User: The target is epoxyqueuosine reductase from Chloroflexota, or possibly one domain of it, and the binder is an antibody Fv.

Target sequence: MKRAKRGGYLRNVAVALGNSGEPAAVRVLQGALESDPEPLVRGHSAWALGKLGTAESRRALDSALYKEKDPQVLAEIQSAFKIR

Starting heavy and light chains: VH: DVQLQESGPSLVKPSQTLSLTCSVTGDPISLKIWSWIRKFPGNRLEYMGYVHLSGVTLYNPSLKSRISITRDTSKNQYYLDLNSVTTEDTATYYCANLDKQYWGQGTLVTVSA VL: DIVLTQSPATLSVTPGNSVSLSCRASQSILDMLHWYQQKSHESPRLLIKFADELVSGIPSRFSGSGSGTDFTLSINSVETEDFGMYFCQQRDSLPHTFGGGTKLEIK

A model of the two together, with the target as the first chain:
Amino acid sequence: MKRAKRGGYLRNVAVALGNSGEPAAVRVLQGALESDPEPLVRGHSAWALGKLGTAESRRALDSALYKEKDPQVLAEIQSAFKIR
Amino acid sequence: DVQLQESGPSLVKPSQTLSLTCSVTGDPISLKIWSWIRKFPGNRLEYMGYVHLSGVTLYNPSLKSRISITRDTSKNQYYLDLNSVTTEDTATYYCANLDKQYWGQGTLVTVSA
Amino acid sequence: DIVLTQSPATLSVTPGNSVSLSCRASQSILDMLHWYQQKSHESPRLLIKFADELVSGIPSRFSGSGSGTDFTLSINSVETEDFGMYFCQQRDSLPHTFGGGTKLEIK
């Protein structure tokens, strides 16, 4: 399906941003985590923020905890707190 | 105005279940994370756990086998059950939302024979 | 599991003097540390977010510093209303645990 394909593509983008180490990656990933309509994209944005491991990325994960309603994305946020 | 009020027994016997209710007014509980926190007589604070807006719970591992946090969104209440209490569970229990810093006034529960 | 150790357990101070309260984490928590105050018969009140961000409405005599494992809450010119308990809370690992507290009391 088109949505599953978009989610897979944007997951790969989130992984690349998480591996980049660039400060701008945090803002892009935080925006996706907070606002993207697809749970898959939000979940992988959380993973990528965990991978970056910066103070700003950890704050974004903390903030998203209070906003996220989807149980699968919540599980990704919780797992991201364990990534160092 | 958002208000949180703890209610329940002030005295519980060892081995029983400690059960508390937090009544929330001014905000639907389905929209936020709601926590239980307790303060022991020595003034130490312990984060006990939460119920998330998704309905998922998280518990402090030290309490995992004894604690249950539930909610009733139709009554706008959430609950704490702590099983198999001992005198070491004597504390002031707070319900709270840590994002907006809403706190109840706290209720002292004494565990004594 | 992250342990927060606060020192000293009790700090006696004459109003007008300045103090520093210590919180040490068992592993790095970056800047993911909050400071709370709890006065007698009150619920805890958030003072400092993320090690050094003063919460709106908190007097400017309060400040926070540190990162990694060592954190400090400073109070310049302590006022009588400042006496009570002070707790650090880490936000880097779930559940978000508290330190053991420091009691600030009049000398």
């Amino acid at each position: 399906m088109k949505r599953a394909k978009r989610g897979g593509y944007l997951r790969n983008v989130a992984v690349a941003l998480g591996n980049s180490g660039e400060p701008a990656a945090v803002r892009v990933l935080q925006g996706a985590l907070e606002s993207d309509p697809e749970p898959l994209v939000r979940g992988h944005s959380a993973w990528a923020l965990g991978k970056l491991g910066t103070a700003e990325s950890r704050r974004a994960l903390d903030s998203a905890l209070y906003k996220e309603k989807d149980p699968q994305v919540l599980a990704e946020i919780q797992s991201a707190f364990k990534i160092r | 105005d958002v208000q949180l009020q703890e209610s329940g027994p002030s005295l519980v016997k060892p081995s029983q279940t400690l059960s508390l209710t937090c009544s929330v007014t001014g905000d639907p509980i389905s929209l936020k994370i709601w926590s239980w926190i307790r303060k022991f007589p020595g003034n130490r604070l312990e984060y006990m756990g939460y119920v998330h807006l998704s309905g998922v719970t998280l518990y402090n591992p030290s309490l995992k086998s004894r604690i249950s946090i539930t909610r009733d969104t139709s009554k706008n209440q959430y609950y704490l059950d702590l099983n198999s209490v001992t005198t070491e569970d004597t504390a002031t229990y707070y319900c709270a939302n840590l994002d907006k810093q809403y706190w109840g006034q706290g209720t002292l529960v004494t565990v004594s024979a | 599991d992250i342990v927060l150790t606060q020192s000293p357990a009790t700090l006696s101070v004459t109003p007008g003097n300045s103090v520093s309260l210590s919180c040490r984490a068992s592993q790095s928590i970056l800047d993911m540390l909050h400071w709370y105050q709890q006065k007698s018969h009150e619920s805890p009140r958030l003072l400092i977010k993320f090690a050094d961000e003063l919460v709106s409405g908190i007097p400017s005599r309060f400040s926070g510093s540190g990162s990694g494992t060592d954190f400090t809450l400073s109070i310049n010119s302590v006022e009588t209303e400042d006496f009570g308990m002070y707790f650090c809370q880490q936000r880097d690992s779930l559940p978000h645990t508290f330190g053991g507290g420091t009691k600030l009391e009049i000398k």

Which site does the antibody cover?

Expert: A mostly helical surface between target Gly53 and Arg84. The light chain meets the target's charged Arg58, Arg59 and Asp62, while the heavy chain covers target Leu65, Tyr66, Glu68, Lys69 and Leu74. Numbering is sequential along each chain, without an antibody scheme. None of these antibodies has been made or assayed; all structures and outcomes are computed.

User: How does the first candidate, light F50H+D92E, fare?

Expert: It ranks lower than the start, which remains the baseline. Light Phe50 in CDR-L2 rests against target Arg59, and light Asp92 in CDR-L3 forms salt bridges with target Arg58 and Arg84. The candidate cannot be placed reliably on the target, so its new contacts are unknown.

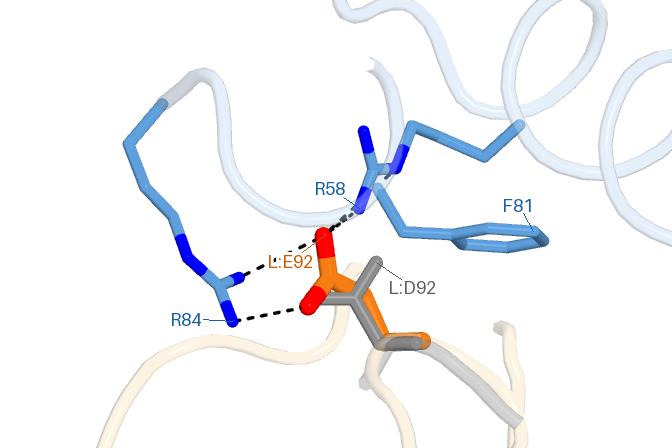
Light D92E is shown with the old side chain in gray, the new one in orange, and target Arg58, Phe81 and Arg84 in blue. In every panel, a dashed line is a polar contact in that particular model; some don't hold up in repeat predictions, and the text doesn't count them.

User: What about light D31V+F50V?

Expert: Predicted binding is reduced. Valine can supply neither the salt bridge from light Asp31 in CDR-L1 to target Arg59 nor the aromatic face of light Phe50. That may explain the loss, but the modelled complex is too uncertain to confirm it.

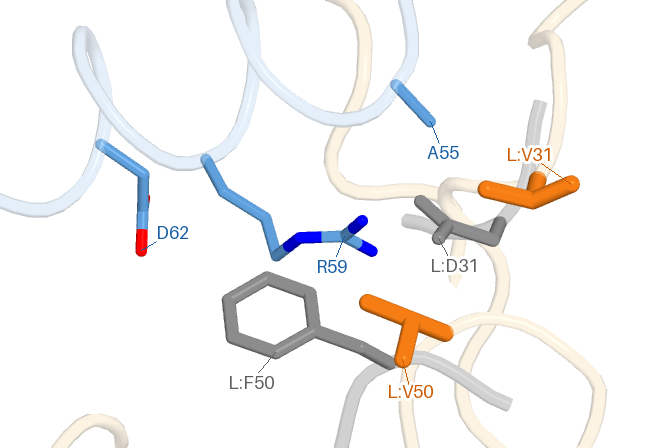
Light D31V+F50V appears with target Ala55, Arg59 and Asp62.

User: And light F50W+P95V?

Expert: This candidate ranks higher and becomes the baseline. Light Trp50 keeps the contact with target Arg59 and reaches target Asp62, which light Met32 gives up, while light Leu30 gains target Ala55. A broader ring plausibly suits the arginine's flat charged group. Light position 95 has no lasting contact before or after, but could contribute through the shape of CDR-L3.

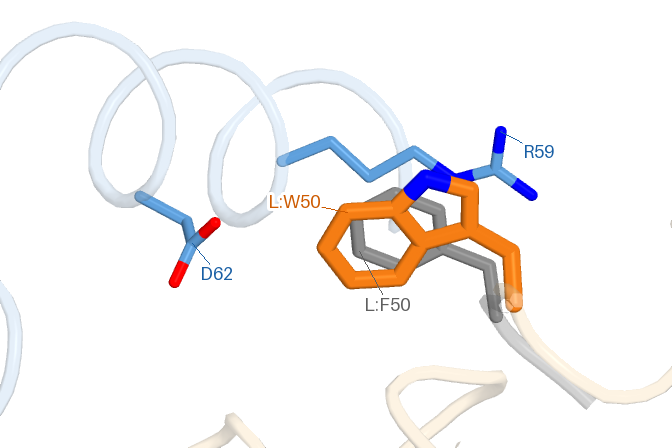
Light F50W is drawn beside target Arg59 and Asp62.

User: What happens with heavy L31D and light D31H+E53T+R91S?

Expert: Predicted binding is essentially unchanged, so the baseline stays. Light His31 touches target Ala55 instead of pairing with Arg59, and light Thr53 also loses its salt bridge to that arginine. Light Ser91 gives up a salt bridge to target Asp62 and a hydrogen bond to Tyr66. Heavy position 31 stays at the margin. The contacts do not explain why these losses cost so little.

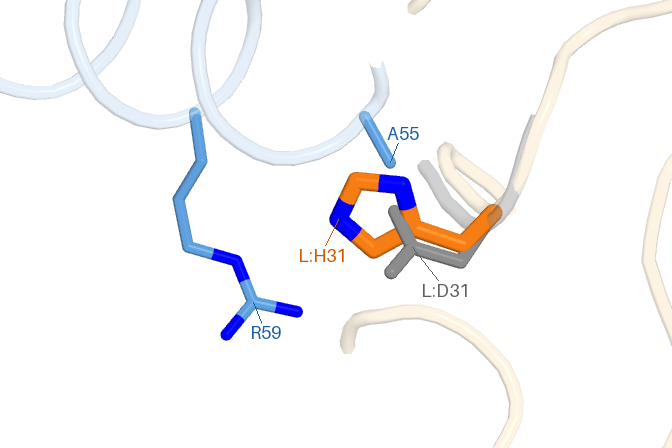
Light D31H is shown with target Ala55 and Arg59.

User: How does heavy L53F with light L94F compare?

Expert: It ranks lower. Heavy Leu53 in CDR-H2 lies along target Tyr66 through Lys69, whereas phenylalanine keeps only Lys69. Light Leu94 sits against target Gln78 and Phe81, but its replacement just grazes Phe81. Heavy His52 also loses its hydrogen bond to the backbone of target Leu65. The rigid rings may fit less well than leucine at one or both positions.

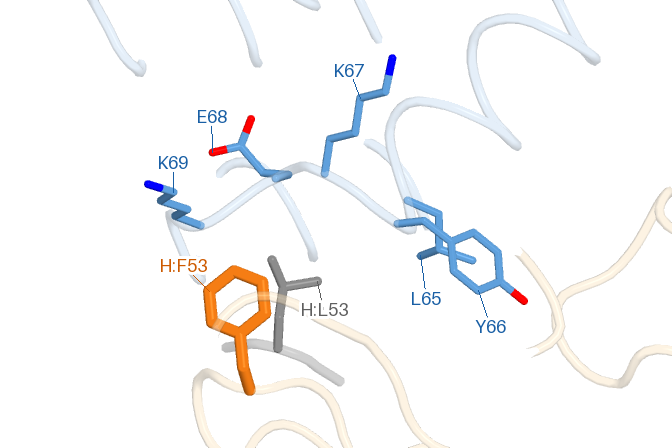
Heavy L53F appears with the target stretch from Leu65 to Lys69.

User: What does light I29W+M32Q do?

Expert: It reduces predicted binding. In CDR-L1, light Trp29 newly reaches target Arg58, and light Gln32 hydrogen-bonds to it while dropping methionine's contact with target Arg59. However, light Asp92 loses its salt bridge, backbone hydrogen bond and packing with Arg58. The new contacts seem to displace a better arrangement around that arginine.

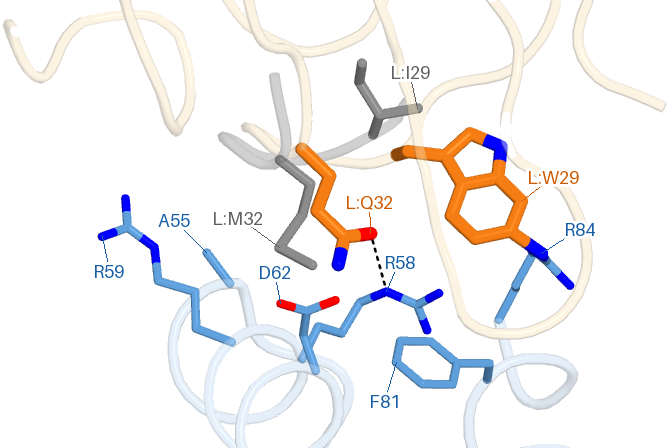
Light I29W+M32Q is drawn with target residues including Arg58, Arg59 and Asp62.

User: And heavy S30K+L31Y+Y50M with light L94D?

Expert: The candidate ranks about level with the baseline and is not kept. Light Asp94 hydrogen-bonds to target Gln78 but loses leucine's contact with Phe81, possibly an even trade. The substituted heavy positions make little or no contact in either model, and the backbone hydrogen bond of light Asp92 shifts from target Arg58 to Arg84.

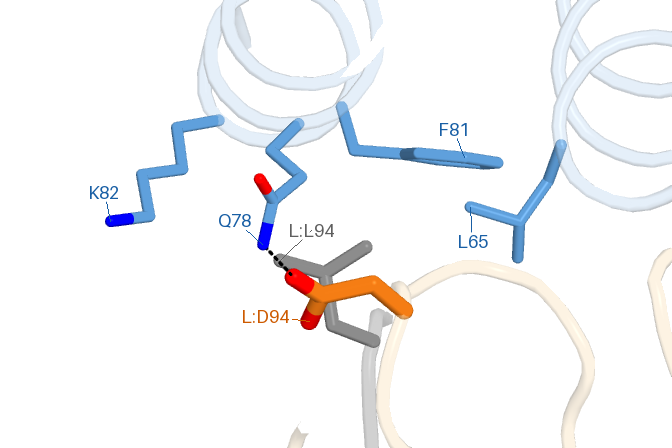
Light L94D is shown with target Leu65, Gln78, Phe81 and Lys82.

User: What comes of heavy I33V with light D92Y?

Expert: Predicted binding is improved, and both substitutions enter the baseline. Light Tyr92 gives up aspartate's salt bridges with target Arg58 and Arg84, yet preserves the packing and backbone hydrogen bond with Arg58, so a negative charge appears dispensable here. Heavy Val33 in CDR-H1 stays against target Tyr66 but loses Leu65 in this model. These contacts do not reveal the source of the gain.

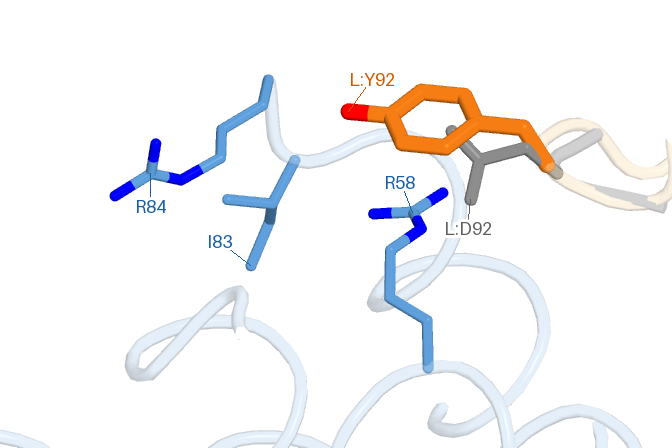
Light D92Y appears beside target Arg58, Ile83 and Arg84.

User: How about heavy S54T+D99G?

Expert: The ranking is about the same, and the baseline holds. Heavy Thr54 settles against target Lys69, Pro71 and Leu74, which serine only skims. In CDR-H3, heavy Gly99 loses most of aspartate's contact with target Tyr66. The effects may cancel, or both may be small.

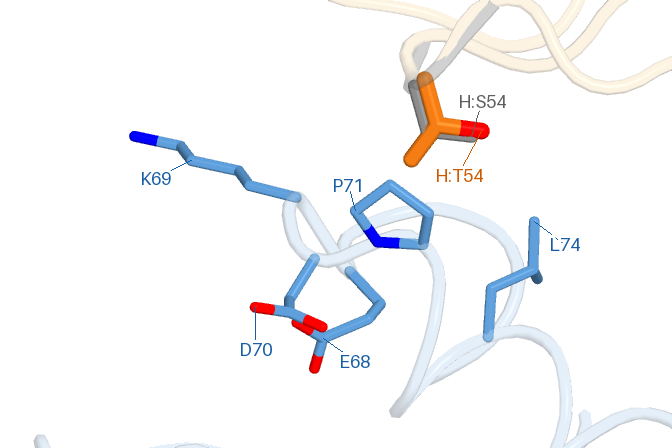
Heavy S54T is drawn with target residues including Lys69, Pro71 and Leu74.

User: What is the result for heavy D99S with light R91Y?

Expert: It ranks far lower. Heavy Ser99 still contacts target Tyr66, but light Tyr91 replaces the salt bridge to target Asp62 with only glancing contacts. The earlier candidate with light Ser91 loses that bridge without falling, so a poor fit of the bulky ring is a likelier cause than lost charge alone. The heavy substitution may also contribute.

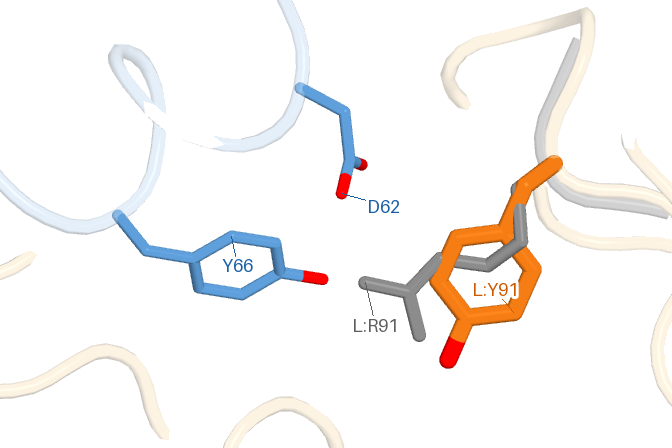
Light R91Y is shown with target Asp62 and Tyr66.

User: And heavy Y50P+L53Y with light R91M+Y92F?

Expert: Predicted binding is greatly reduced, and no trustworthy placement emerges. The substitutions remove the groups behind heavy Tyr50's hydrogen bond to target Gln78 and light Arg91's salt bridge to target Asp62. They also alter the side chains facing target Lys69 and Arg58. Proline might distort the strand entering CDR-H2, but no single cause is isolated.

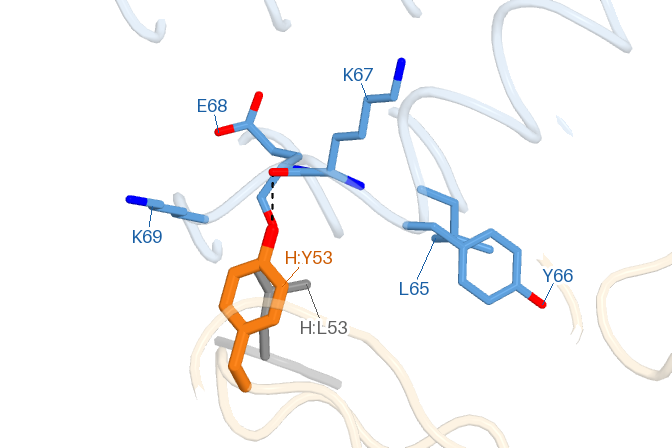
Heavy L53Y appears with target Leu65 through Lys69.

User: Where does heavy K32D+S54T+D99G+K100E land?

Expert: It ranks higher and is the new baseline. Heavy Thr54 meets target Lys69 and Pro71, heavy Gly99 again largely releases target Tyr66, and heavy Tyr50 and His52 gain packing against target Leu65. Since S54T+D99G alone is neutral on the same baseline, the gain appears to need one or both lysine replacements. Neither lysine has a lasting contact; heavy Asp32 merely brushes target Tyr66, and heavy Glu100 stays clear. Less positive charge facing a site rich in lysine and arginine is a possible explanation.

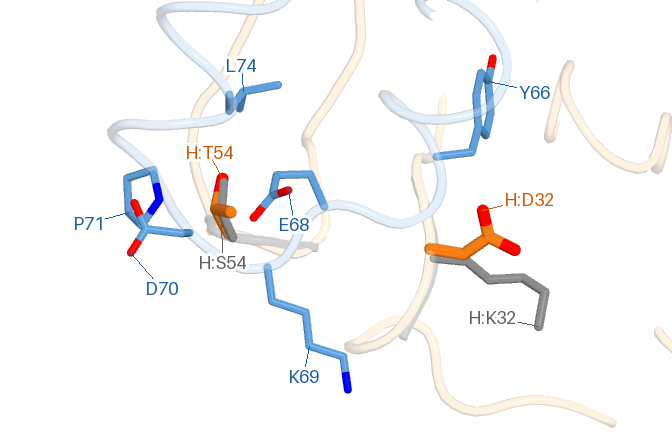
Heavy K32D+S54T is drawn with target residues including Tyr66, Lys69 and Pro71.

User: What about heavy D32N+V33N?

Expert: It ranks much lower. Heavy Asn32 stays marginal, like the aspartate. Heavy Asn33 adds a hydrogen bond to the backbone of target Tyr66 but loses valine's contact with target Leu65, and heavy Tyr50 and His52 lose their packing there too. A polar side chain probably suits this hydrophobic cluster poorly, although the lost charge at heavy position 32 could also matter.

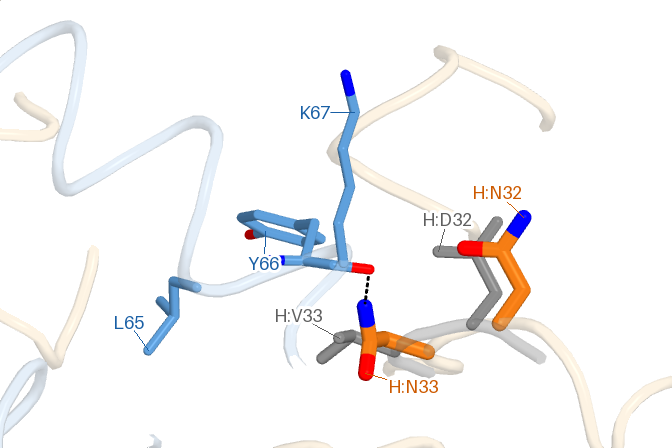
Heavy D32N+V33N is shown with target Leu65, Tyr66 and Lys67.

User: How does heavy L53V with light L30F+M32L+Y92R do?

Expert: Predicted binding is sharply reduced. Light Arg92 keeps the backbone hydrogen bond but brings positive charge close to target Arg58 and Arg84, which likely repel it. Light Phe30 loses leucine's contact with Arg58, while light Leu32 retains methionine's. The shorter heavy Val53 loses target Glu68 and scarcely reaches Lys69, so several effects may add up.

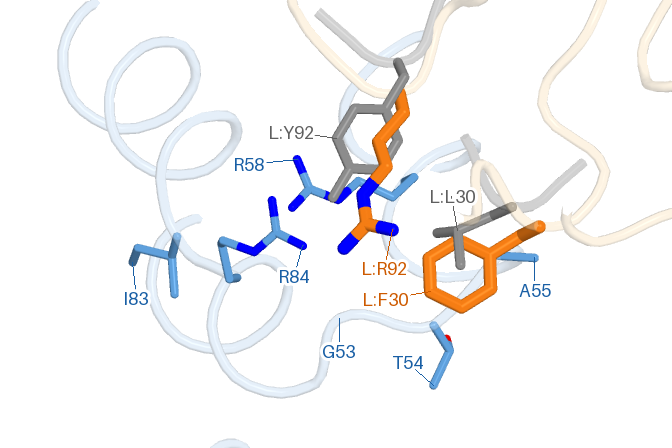
Light L30F+Y92R appears with target residues including Ala55, Arg58 and Arg84.

User: And heavy L31W+L53D+T54E with light W50Q?

Expert: This candidate ranks far below the baseline. Heavy Trp31 gains target Lys69, but heavy Asp53 loses steady contact with the target and heavy Glu54 keeps only target Pro71. The hydrogen bond from heavy His52 moves from the target backbone at Leu65 to Glu68. Light Gln50 retains target Arg59 but loses Asp62. The new acids may be unwelcome near target Glu68 and Asp70, and losing the light chain's ring may add to the cost.

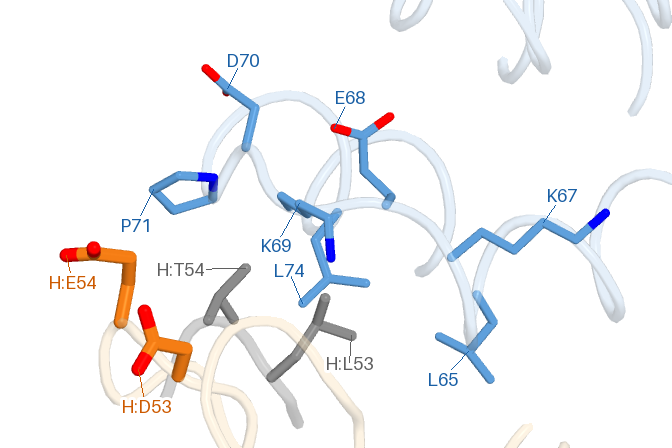
Heavy L53D+T54E is drawn with target residues including Glu68, Lys69, Asp70 and Pro71.

User: What happens with heavy D32I+V33M+T54D and light D31Q?

Expert: Predicted binding is reduced, so the baseline stays. Heavy Ile32 spreads along target Tyr66 through Lys69, and heavy Met33 keeps valine's partners. However, heavy Asp54 and Leu53 both lose target Lys69, heavy Tyr50 loses target Leu65, and light Gln31 turns the salt bridge with target Arg59 into a hydrogen bond. An acid at heavy position 54 is again a suspect, though not an isolated one.

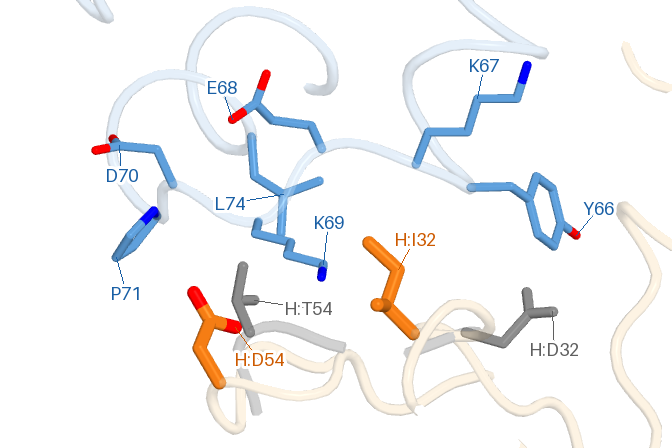
Heavy D32I+T54D is shown with target Tyr66 through Pro71 and Leu74.

User: Which design is best overall?

Expert: The one carrying heavy K32D+I33V+S54T+D99G+K100E and light F50W+D92Y+P95V. It ranks far higher than the start, and its interface is predicted with confidence.

Final sequences: VH: DVQLQESGPSLVKPSQTLSLTCSVTGDPISLDVWSWIRKFPGNRLEYMGYVHLTGVTLYNPSLKSRISITRDTSKNQYYLDLNSVTTEDTATYYCANLGEQYWGQGTLVTVSA VL: DIVLTQSPATLSVTPGNSVSLSCRASQSILDMLHWYQQKSHESPRLLIKWADELVSGIPSRFSGSGSGTDFTLSINSVETEDFGMYFCQQRYSLVHTFGGGTKLEIK

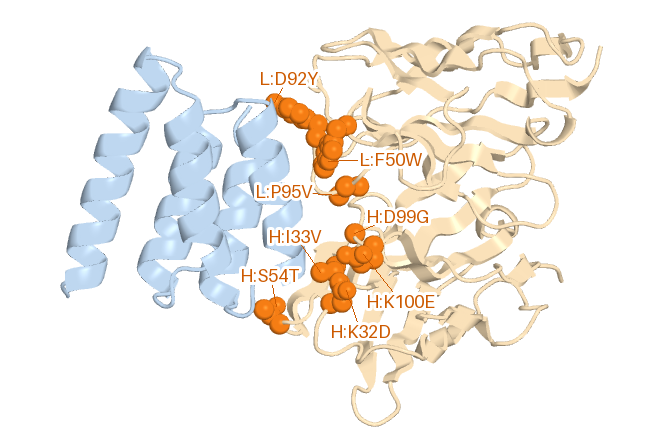
The whole final complex shows the target in pale blue, the binder in pale orange, and side chains that differ from the start as orange spheres.

User: What does this target want from a binder?

Expert: Every candidate combines substitutions, so preferences at single positions are inferences. On the light chain, the predictions favor aromatic side chains against the target's arginines: Trp50 on target Arg59, and Tyr92 on target Arg58 with the backbone hydrogen bond intact. Light Leu30 and Met32 also cover Arg58, and light Leu94 spans target Gln78 and Phe81. Salt bridges from light Asp31 and Glu53 to target Arg59, and from light Arg91 to target Asp62, remain, although one candidate ranks level without them.

On the heavy chain, the predictions favor a small hydrophobic Val33 at target Leu65 and Tyr66. Heavy Tyr50 and His52 close around that leucine, hydrogen-bonding to target Gln78 and the Leu65 backbone respectively. Uncharged heavy Leu53, Thr54 and Val56 cover target Glu68, Lys69, Pro71 and Leu74, and acids are favored over lysines at heavy positions 32 and 100, taken together.

The predictions argue against replacing heavy Leu53, or placing asparagine at heavy 33, proline at heavy 50 or an acid at heavy 54. They also disfavor a smaller side chain at light 50, tyrosine at light 91, arginine at light 92, and new hydrogen bonds that come at the expense of existing contacts with target Arg58 or Leu65.